Biochemist: What surface does this minibinder cover on its target, a hydrocarbon binding protein from Bacilli?

Structural biologist: Two binder helices lie across a patch of helices, strands and loops, where hydrophobic side chains are flanked by charged ones. All structures and binding effects here are computed predictions, with no measurements behind them.

Biochemist: The target is: MAFLMQDNFYELANADKQPKSTLAVALIRDALLPEILGADNNILYWAGKRLARNFPIAKDEEIPVFFEQADWGELKRIKSKKDQQYFQLTGDVVKMRQKLNPKSEFLLEAGFLAETIQNQLGFITEVVIDKKTHDSVTFLAQIDPKDAIDLDSVDERKPLTIEPLSLDVADEPEAEENDKA

The starting binder is: MSEDVKGMSAEELLAYVERVAADPDASLSREEKRALFRRARELYADEGLDIDAKWTLIDAARTL

In silico complex, binder last:
Amino acid sequence: MAFLMQDNFYELANADKQPKSTLAVALIRDALLPEILGADNNILYWAGKRLARNFPIAKDEEIPVFFEQADWGELKRIKSKKDQQYFQLTGDVVKMRQKLNPKSEFLLEAGFLAETIQNQLGFITEVVIDKKTHDSVTFLAQIDPKDAIDLDSVDERKPLTIEPLSLDVADEPEAEENDKA
Amino acid sequence: MSEDVKGMSAEELLAYVERVAADPDASLSREEKRALFRRARELYADEGLDIDAKWTLIDAARTL
């Protein structure tokens, strides 16, 4: 028995802007998945990478937009040190997940971020949790410029068309070459 | 070797990518896109560039 994901999965799922109830999400992410996975949370990191392969994001400024749309939190790069890039995740969902369980993991997000950056930059990239507080998680993305990925493996992906959620996306490019004639 | 990207600086490569992107009739072959992306990755490894500039260059190169 197989099921098919619709070609427009992202668009259909993203069309309803109403937030899910906290309980509905928490039952899956913070109760069920830990029960299934037991002590081996590393599976979530790999699952995040698989998710990123299914939902390719073309541009770095679109990553925070996707995080907002997925209700994973507000993602912001807070420090740049060459091939070490620090991203901070905040917002109500982050606070709530840690209030529900102070040991809550964020490995799904870490794996998604790692694979996304890796495919955007073309170098092997891994992400670790650098720091957690009651209202934030800091990811450290480590990009390895000595370990380039095979370009043939990424050329066939069709990236998502991500529309901005609001006009206050601060790091936007400028004038689009928008010859929409 | 017209538009040989192998020796381009980051500024030259970005200008080249912007010219190609701005021309609605321009089209790069698969091999030209790969050479451009490969050059962008070489420049990323260069110690002299800020990562935002490197990311912008690579994003531009990949979206052609």
């Amino acid at each position: 028995m197989a099921f098919l994901m619709q070609d427009n999965f992202y668009e259909l799922a993203n069309a309803d802007k109403q937030p899910k109830s906290t309980l509905a999400v928490a039952l899956i992410r913070d109760a069920l998945l830990p029960e299934i996975l037991g002590a081996d949370n590393n599976i979530l990191y790999w699952a995040g990478k698989r998710l990123a392969r299914n939902f390719p994001i073309a541009k770095d400024e679109e990553i925070p937009v996707f995080f907002e749309q997925a209700d994973w939190g507000e993602l912001k790069r807070i420090k740049s040190k060459k091939d070490q890039q620090y991203f901070q995740l905040t917002g109500d969902v982050v606070k709530m997940r840690q209030k529900l369980n102070p040991k809550s993991e964020f490995l799904l997000e870490a794996g998604f971020l790692a694979e996304t950056i890796q495919n955007q930059l073309g170098f092997i990239t891994e992400v670790v949790i650098d720091k957690k507080t009651h209202d934030s998680v800091t990811f450290l993305a480590q990009i390895d410029p000595k370990d380039a990925i095979d370009l043939d493996s990424v050329d066939e992906r069709k990236p998502l068309t991500i529309e901005p959620l609001s006009l206050d996306v601060a790091d936007e490019p400028e004038a689009e070459e928008n010859d929409k004639a | 070797m017209s538009e040989d990207v192998k020796g381009m600086s980051a500024e030259e490569l970005l200008a080249y990518v912007e010219r190609v992107a701005a021309d609605p009739d321009a089209s790069l072959s698969r091999e030209e896109k790969r050479a451009l992306f490969r050059r962008a990755r070489e420049l990323y490894a260069d110690e002299g560039l800020d990562i935002d500039a490197k990311w912008t260059l690579i994003d531009a190169a990949r979206t052609l």

What about R41Y+E47K?

Structural biologist: The binder's Arg41, in helix 2, hydrogen-bonds to the backbone of target Gly122 and Ile149 and rests against Gly122, Phe123 and Leu151. Glu47, in a loop, has no stable contact. The pair is expected to hurt, and no reliable pose emerges. Losing arginine's hydrogen bonds may be responsible, though neither change is isolated.

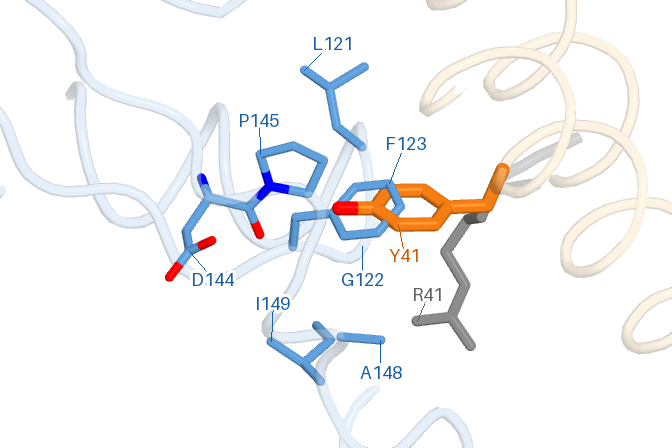
R41Y overlaid on the earlier pose near target Gly122, Phe123 and Ile149, with the old side chain gray, the new one orange and target residues blue. Dashes in these pictures mark polar contacts in a single prediction; the discussion ignores those that don't recur across predictions.

Biochemist: And F37H+I51L?

Structural biologist: Phe37, in helix 2, lies against target Gly122 and Leu151; Ile51, in helix 3, meets the target's strand residue Gln85. This is a poorer predicted binder, with uncertain placement. Histidine may be too polar there, or leucine the wrong shape.

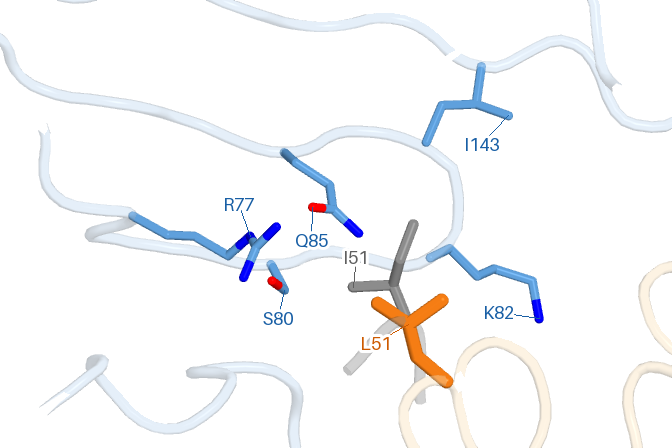
I51L near target Lys82, Gln85 and Ile143.

Biochemist: What does I51P do?

Structural biologist: It replaces that same contact with target Gln85 and is predicted to be harmful. The pose is unclear, but proline could distort helix 3.

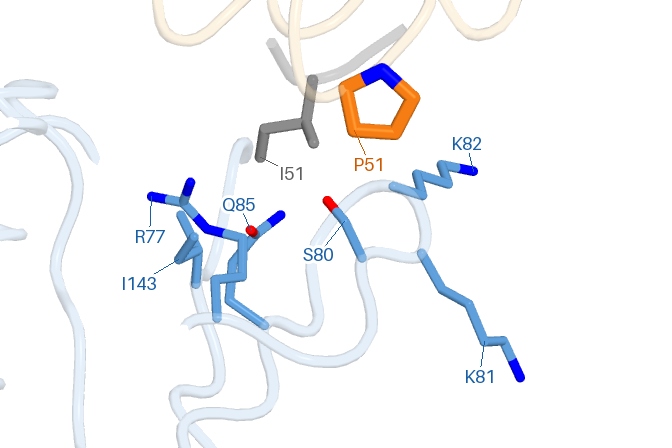
I51P near target Arg77, Lys82 and Gln85.

Biochemist: R41F?

Structural biologist: This removes the arginine that bonds to the target backbone, and it is expected to hurt. No trustworthy complex results. A phenyl ring can pack but cannot donate those hydrogen bonds, which probably matters.

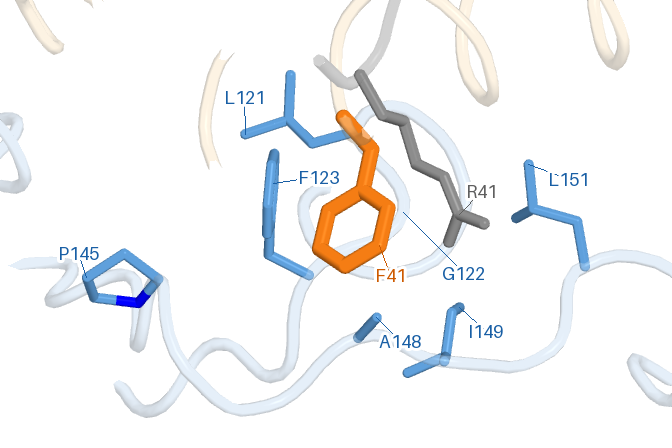
R41F near target Gly122, Phe123 and Ile149.

Biochemist: How about R34E?

Structural biologist: Arg34, in helix 2, touches target Leu151 and forms a salt bridge with Asp152. Glutamate gives a poorer predicted binder without a settled pose, plausibly because attraction becomes repulsion.

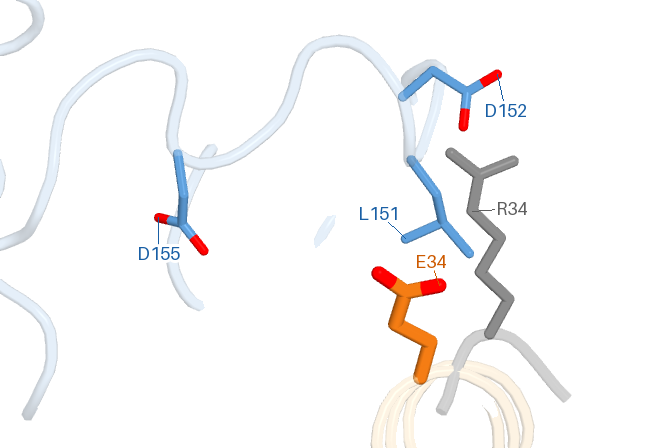
R34E near target Leu151, Asp152 and Asp155.

Biochemist: And Y44F+R62V?

Structural biologist: Tyr44, in helix 2, sits against target Phe123, Ile143 and Pro145, while Arg62, in helix 3, hydrogen-bonds to the target's Asn119 backbone. Together the changes are predicted to be harmful, leaving the placement in doubt. Both remove hydrogen-bonding groups, and either could be responsible.

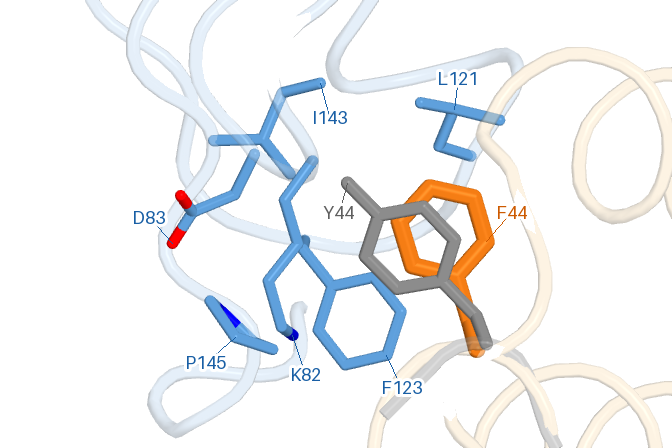
Y44F overlaid on the earlier pose near target Asp83, Phe123 and Pro145.

Biochemist: What about A21Y+R62N?

Structural biologist: Ala21, in helix 1, has no regular target contact, and Arg62 has that bond to Asn119. The pair is predicted to be harmless, with no real gain, so the starting design remains the current lead. Tyr21 stays off the interface, while Asn62 touches target Ala58 and bonds to its backbone. Binder Arg38 also reaches target Leu151, and binder Thr63 bonds to target Lys59. These new contacts may offset the lost one.

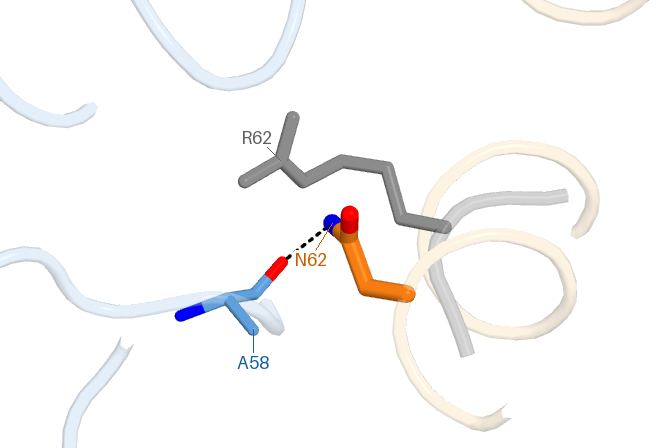
R62N near target Ala58, with the old binder overlaid on the new pose.

Biochemist: R34V+W55I?

Structural biologist: Arg34 pairs with target Asp152. Trp55, in helix 3, nestles among target Asp60, Arg77, Phe87, Ile117 and Leu121 and hydrogen-bonds to Gln120. The design is a poorer predicted binder and cannot be placed reliably. Losing either the charge or the broad ring could explain that.

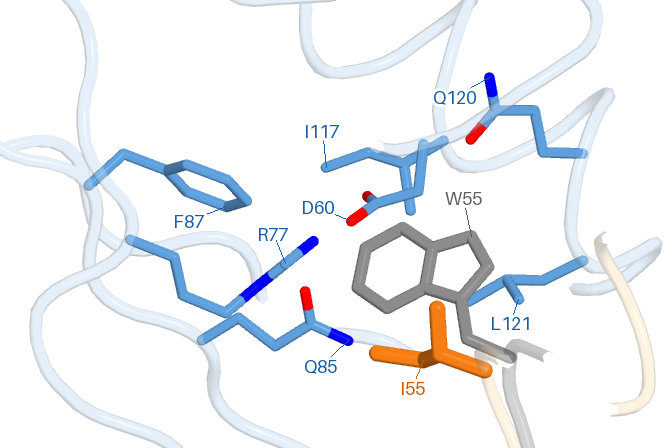
W55I near target Phe87, Ile117, Gln120 and Leu121.

Biochemist: And K54M+D59R?

Structural biologist: Both are in helix 3. Lys54 has no lasting contact. Binder Asp59 touches target Lys59 and bonds to the Asp60 backbone, but sits near the negative charges of Asp60 and Glu61. The pair is expected to help greatly and becomes the current lead. Met54 now lies against target Leu121, and Arg59 forms salt bridges with Asp60 and Glu61. Added hydrophobic contact and relieved repulsion may both contribute.

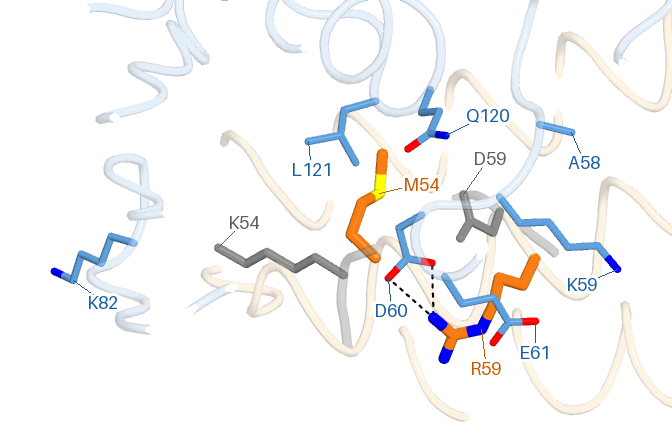
K54M and D59R near target Lys59, Asp60, Glu61 and Leu121.

Biochemist: What does R41I+D52E do to that lead?

Structural biologist: Arg41 holds the target backbone at Gly122 and Ile149, and Asp52, in helix 3, forms a salt bridge with target Arg77. This is a much poorer predicted binder, with no dependable pose. Glutamate keeps the charge, so I suspect the lost arginine, though the extra length at 52 could also matter.

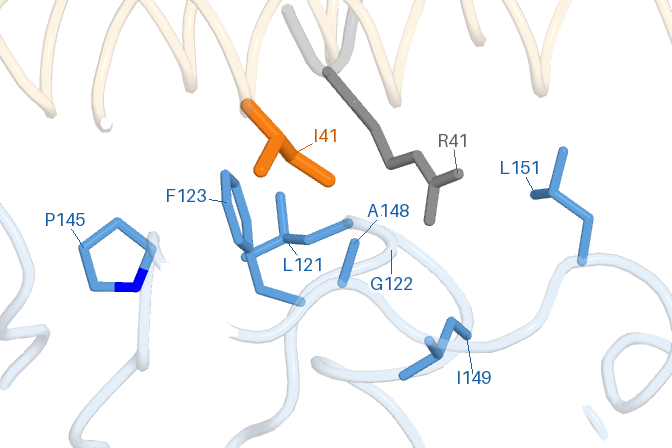
R41I near target Gly122, Phe123 and Ile149.

Biochemist: I58Q?

Structural biologist: Binder Ile58, in helix 3, only grazes target Ala58 and Gln120. The change is predicted to be helpful and joins the current lead. Gln58 settles against target Gln120, perhaps fitting more easily without isoleucine's branch beside the backbone.

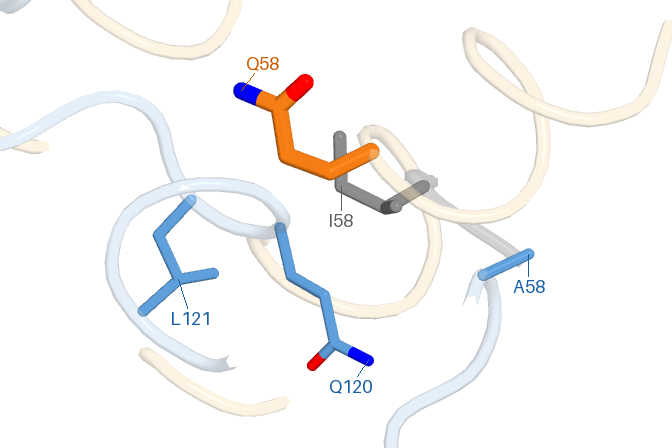
I58Q near target Ala58, Gln120 and Leu121.

Biochemist: And F37L+Q58A?

Structural biologist: In the current lead, Phe37 touches target Leu121, Gly122 and Leu151, and Gln58 touches Gln120. The result is a better predicted binder, so both changes carry forward. Leu37 keeps only Leu151, and binder Ala58 meets target Leu121. Binder Arg30 and Trp55 also gain packing against target Glu156 and Gln85, respectively. Smaller side chains may let the helices seat better, but I cannot credit either alone.

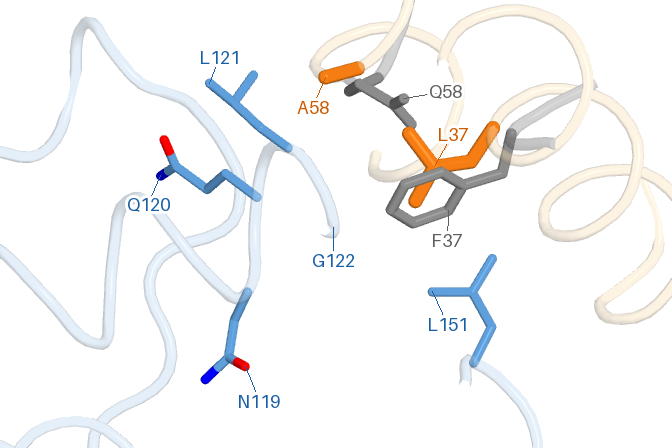
F37L and Q58A near target Gln120, Leu121 and Leu151.

Biochemist: What about R41Y by itself?

Structural biologist: Arg41 still bonds to the target backbone and lies against Phe123 and Leu151. Tyrosine is expected to hurt badly, and the pose becomes uncertain. Its hydroxyl apparently cannot stand in for arginine's guanidinium group.

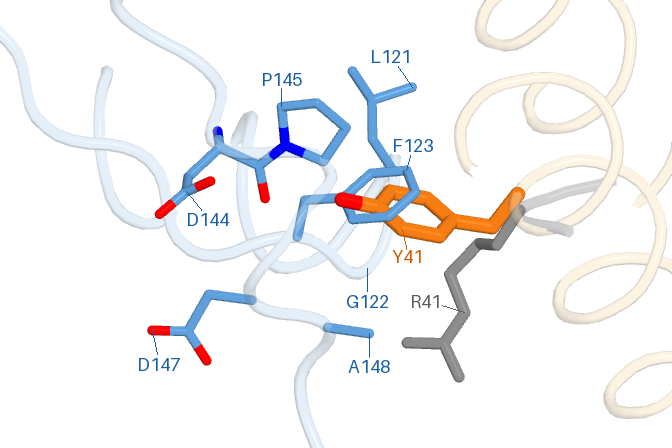
R41Y overlaid on the earlier pose near target Gly122, Phe123 and Pro145.

Biochemist: R30S?

Structural biologist: Arg30, in helix 2, rests against target Glu156 and forms a salt bridge with it. Serine is predicted to be harmless but no improvement, so it is not kept. Ser30 makes no consistent contact. Binder Ile51 picks up target Lys82, while Trp55 loses Gln85 and trades its Gln120 hydrogen bond for packing. The salt bridge seems dispensable.

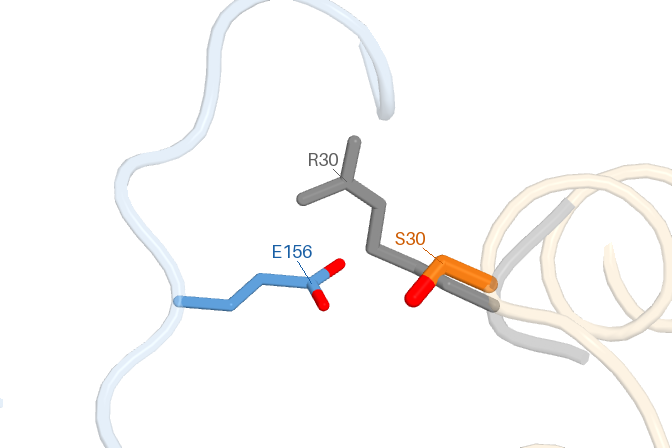
R30S near target Glu156.

Biochemist: And R41S+A45K?

Structural biologist: Arg41 has its backbone bonds, and Ala45, also in helix 2, just brushes target Phe123 and Pro145. The pair is predicted to be very harmful. Ser41 and Lys45 both touch Phe123, and binder Tyr44 gains target Ile143, but the backbone bonds vanish, as does some packing by binder Arg30 and Ala58. That again suggests packing cannot replace Arg41's bonds, though Lys45 may share the blame.

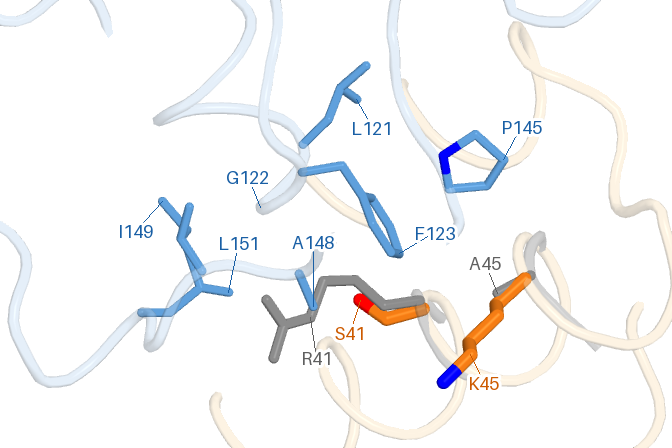
R41S and A45K near target Gly122, Phe123 and Pro145.

Biochemist: M54V+R59M?

Structural biologist: Met54 lies against target Leu121, while binder Arg59 touches target Lys59 and pairs with Asp60 and Glu61. This is a far poorer predicted binder. Val54 scarcely reaches Leu121, and Met59 keeps the Lys59 contact without the salt bridges. Binder Ile51 gains target Ile143, but Arg30, Tyr44 and Ala58 on the binder each lose an interaction. Both reach and charge probably count.

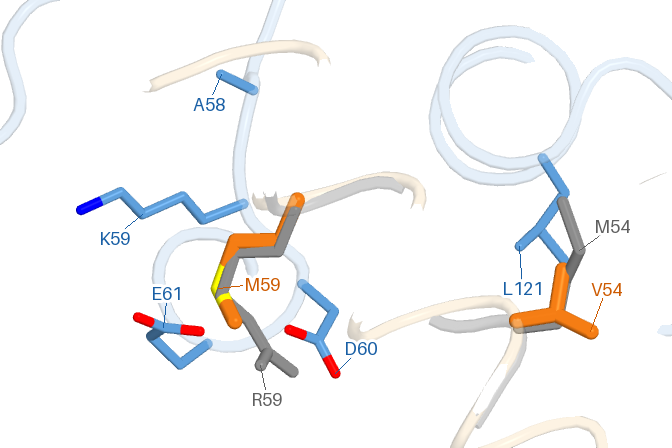
M54V and R59M near target Asp60, Glu61 and Leu121, with the old binder overlaid on the new pose.

Biochemist: Which design comes out best overall?

Structural biologist: The one carrying F37L+K54M+I58A+D59R, a far better predicted binder than the start, with a confidently modelled interface.

Its sequence is: MSEDVKGMSAEELLAYVERVAADPDASLSREEKRALLRRARELYADEGLDIDAMWTLARAARTL

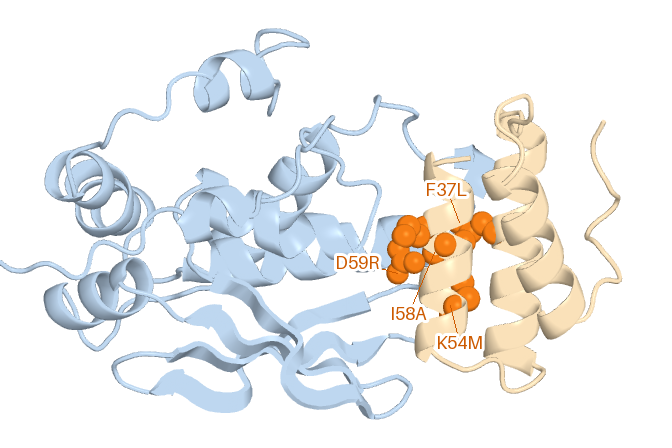
The final complex, with the target pale blue, the binder pale orange and side chains that differ from the start as orange spheres.

Biochemist: So what does this target want?

Structural biologist: The predictions favor arginine at binder position 41, bonding to the target backbone at Gly122 and Ile149, and arginines at 34 and 59, facing the target's acidic Asp152/Glu156 and Asp60/Glu61. Around target Leu121, they favor a long hydrophobic Met54, a broad Trp55 and a small Ala58, with Leu37 against target Leu151. The binder's Tyr44, Ile51 and Asp52 complete the interface, though evidence for Tyr44, Asp52 and Trp55 comes only from paired changes. Positions 30 and 62 look more tolerant, accepting serine and asparagine respectively. The predictions argue against replacing Arg41, putting proline at 51, or placing negative charge opposite the target's acidic patches.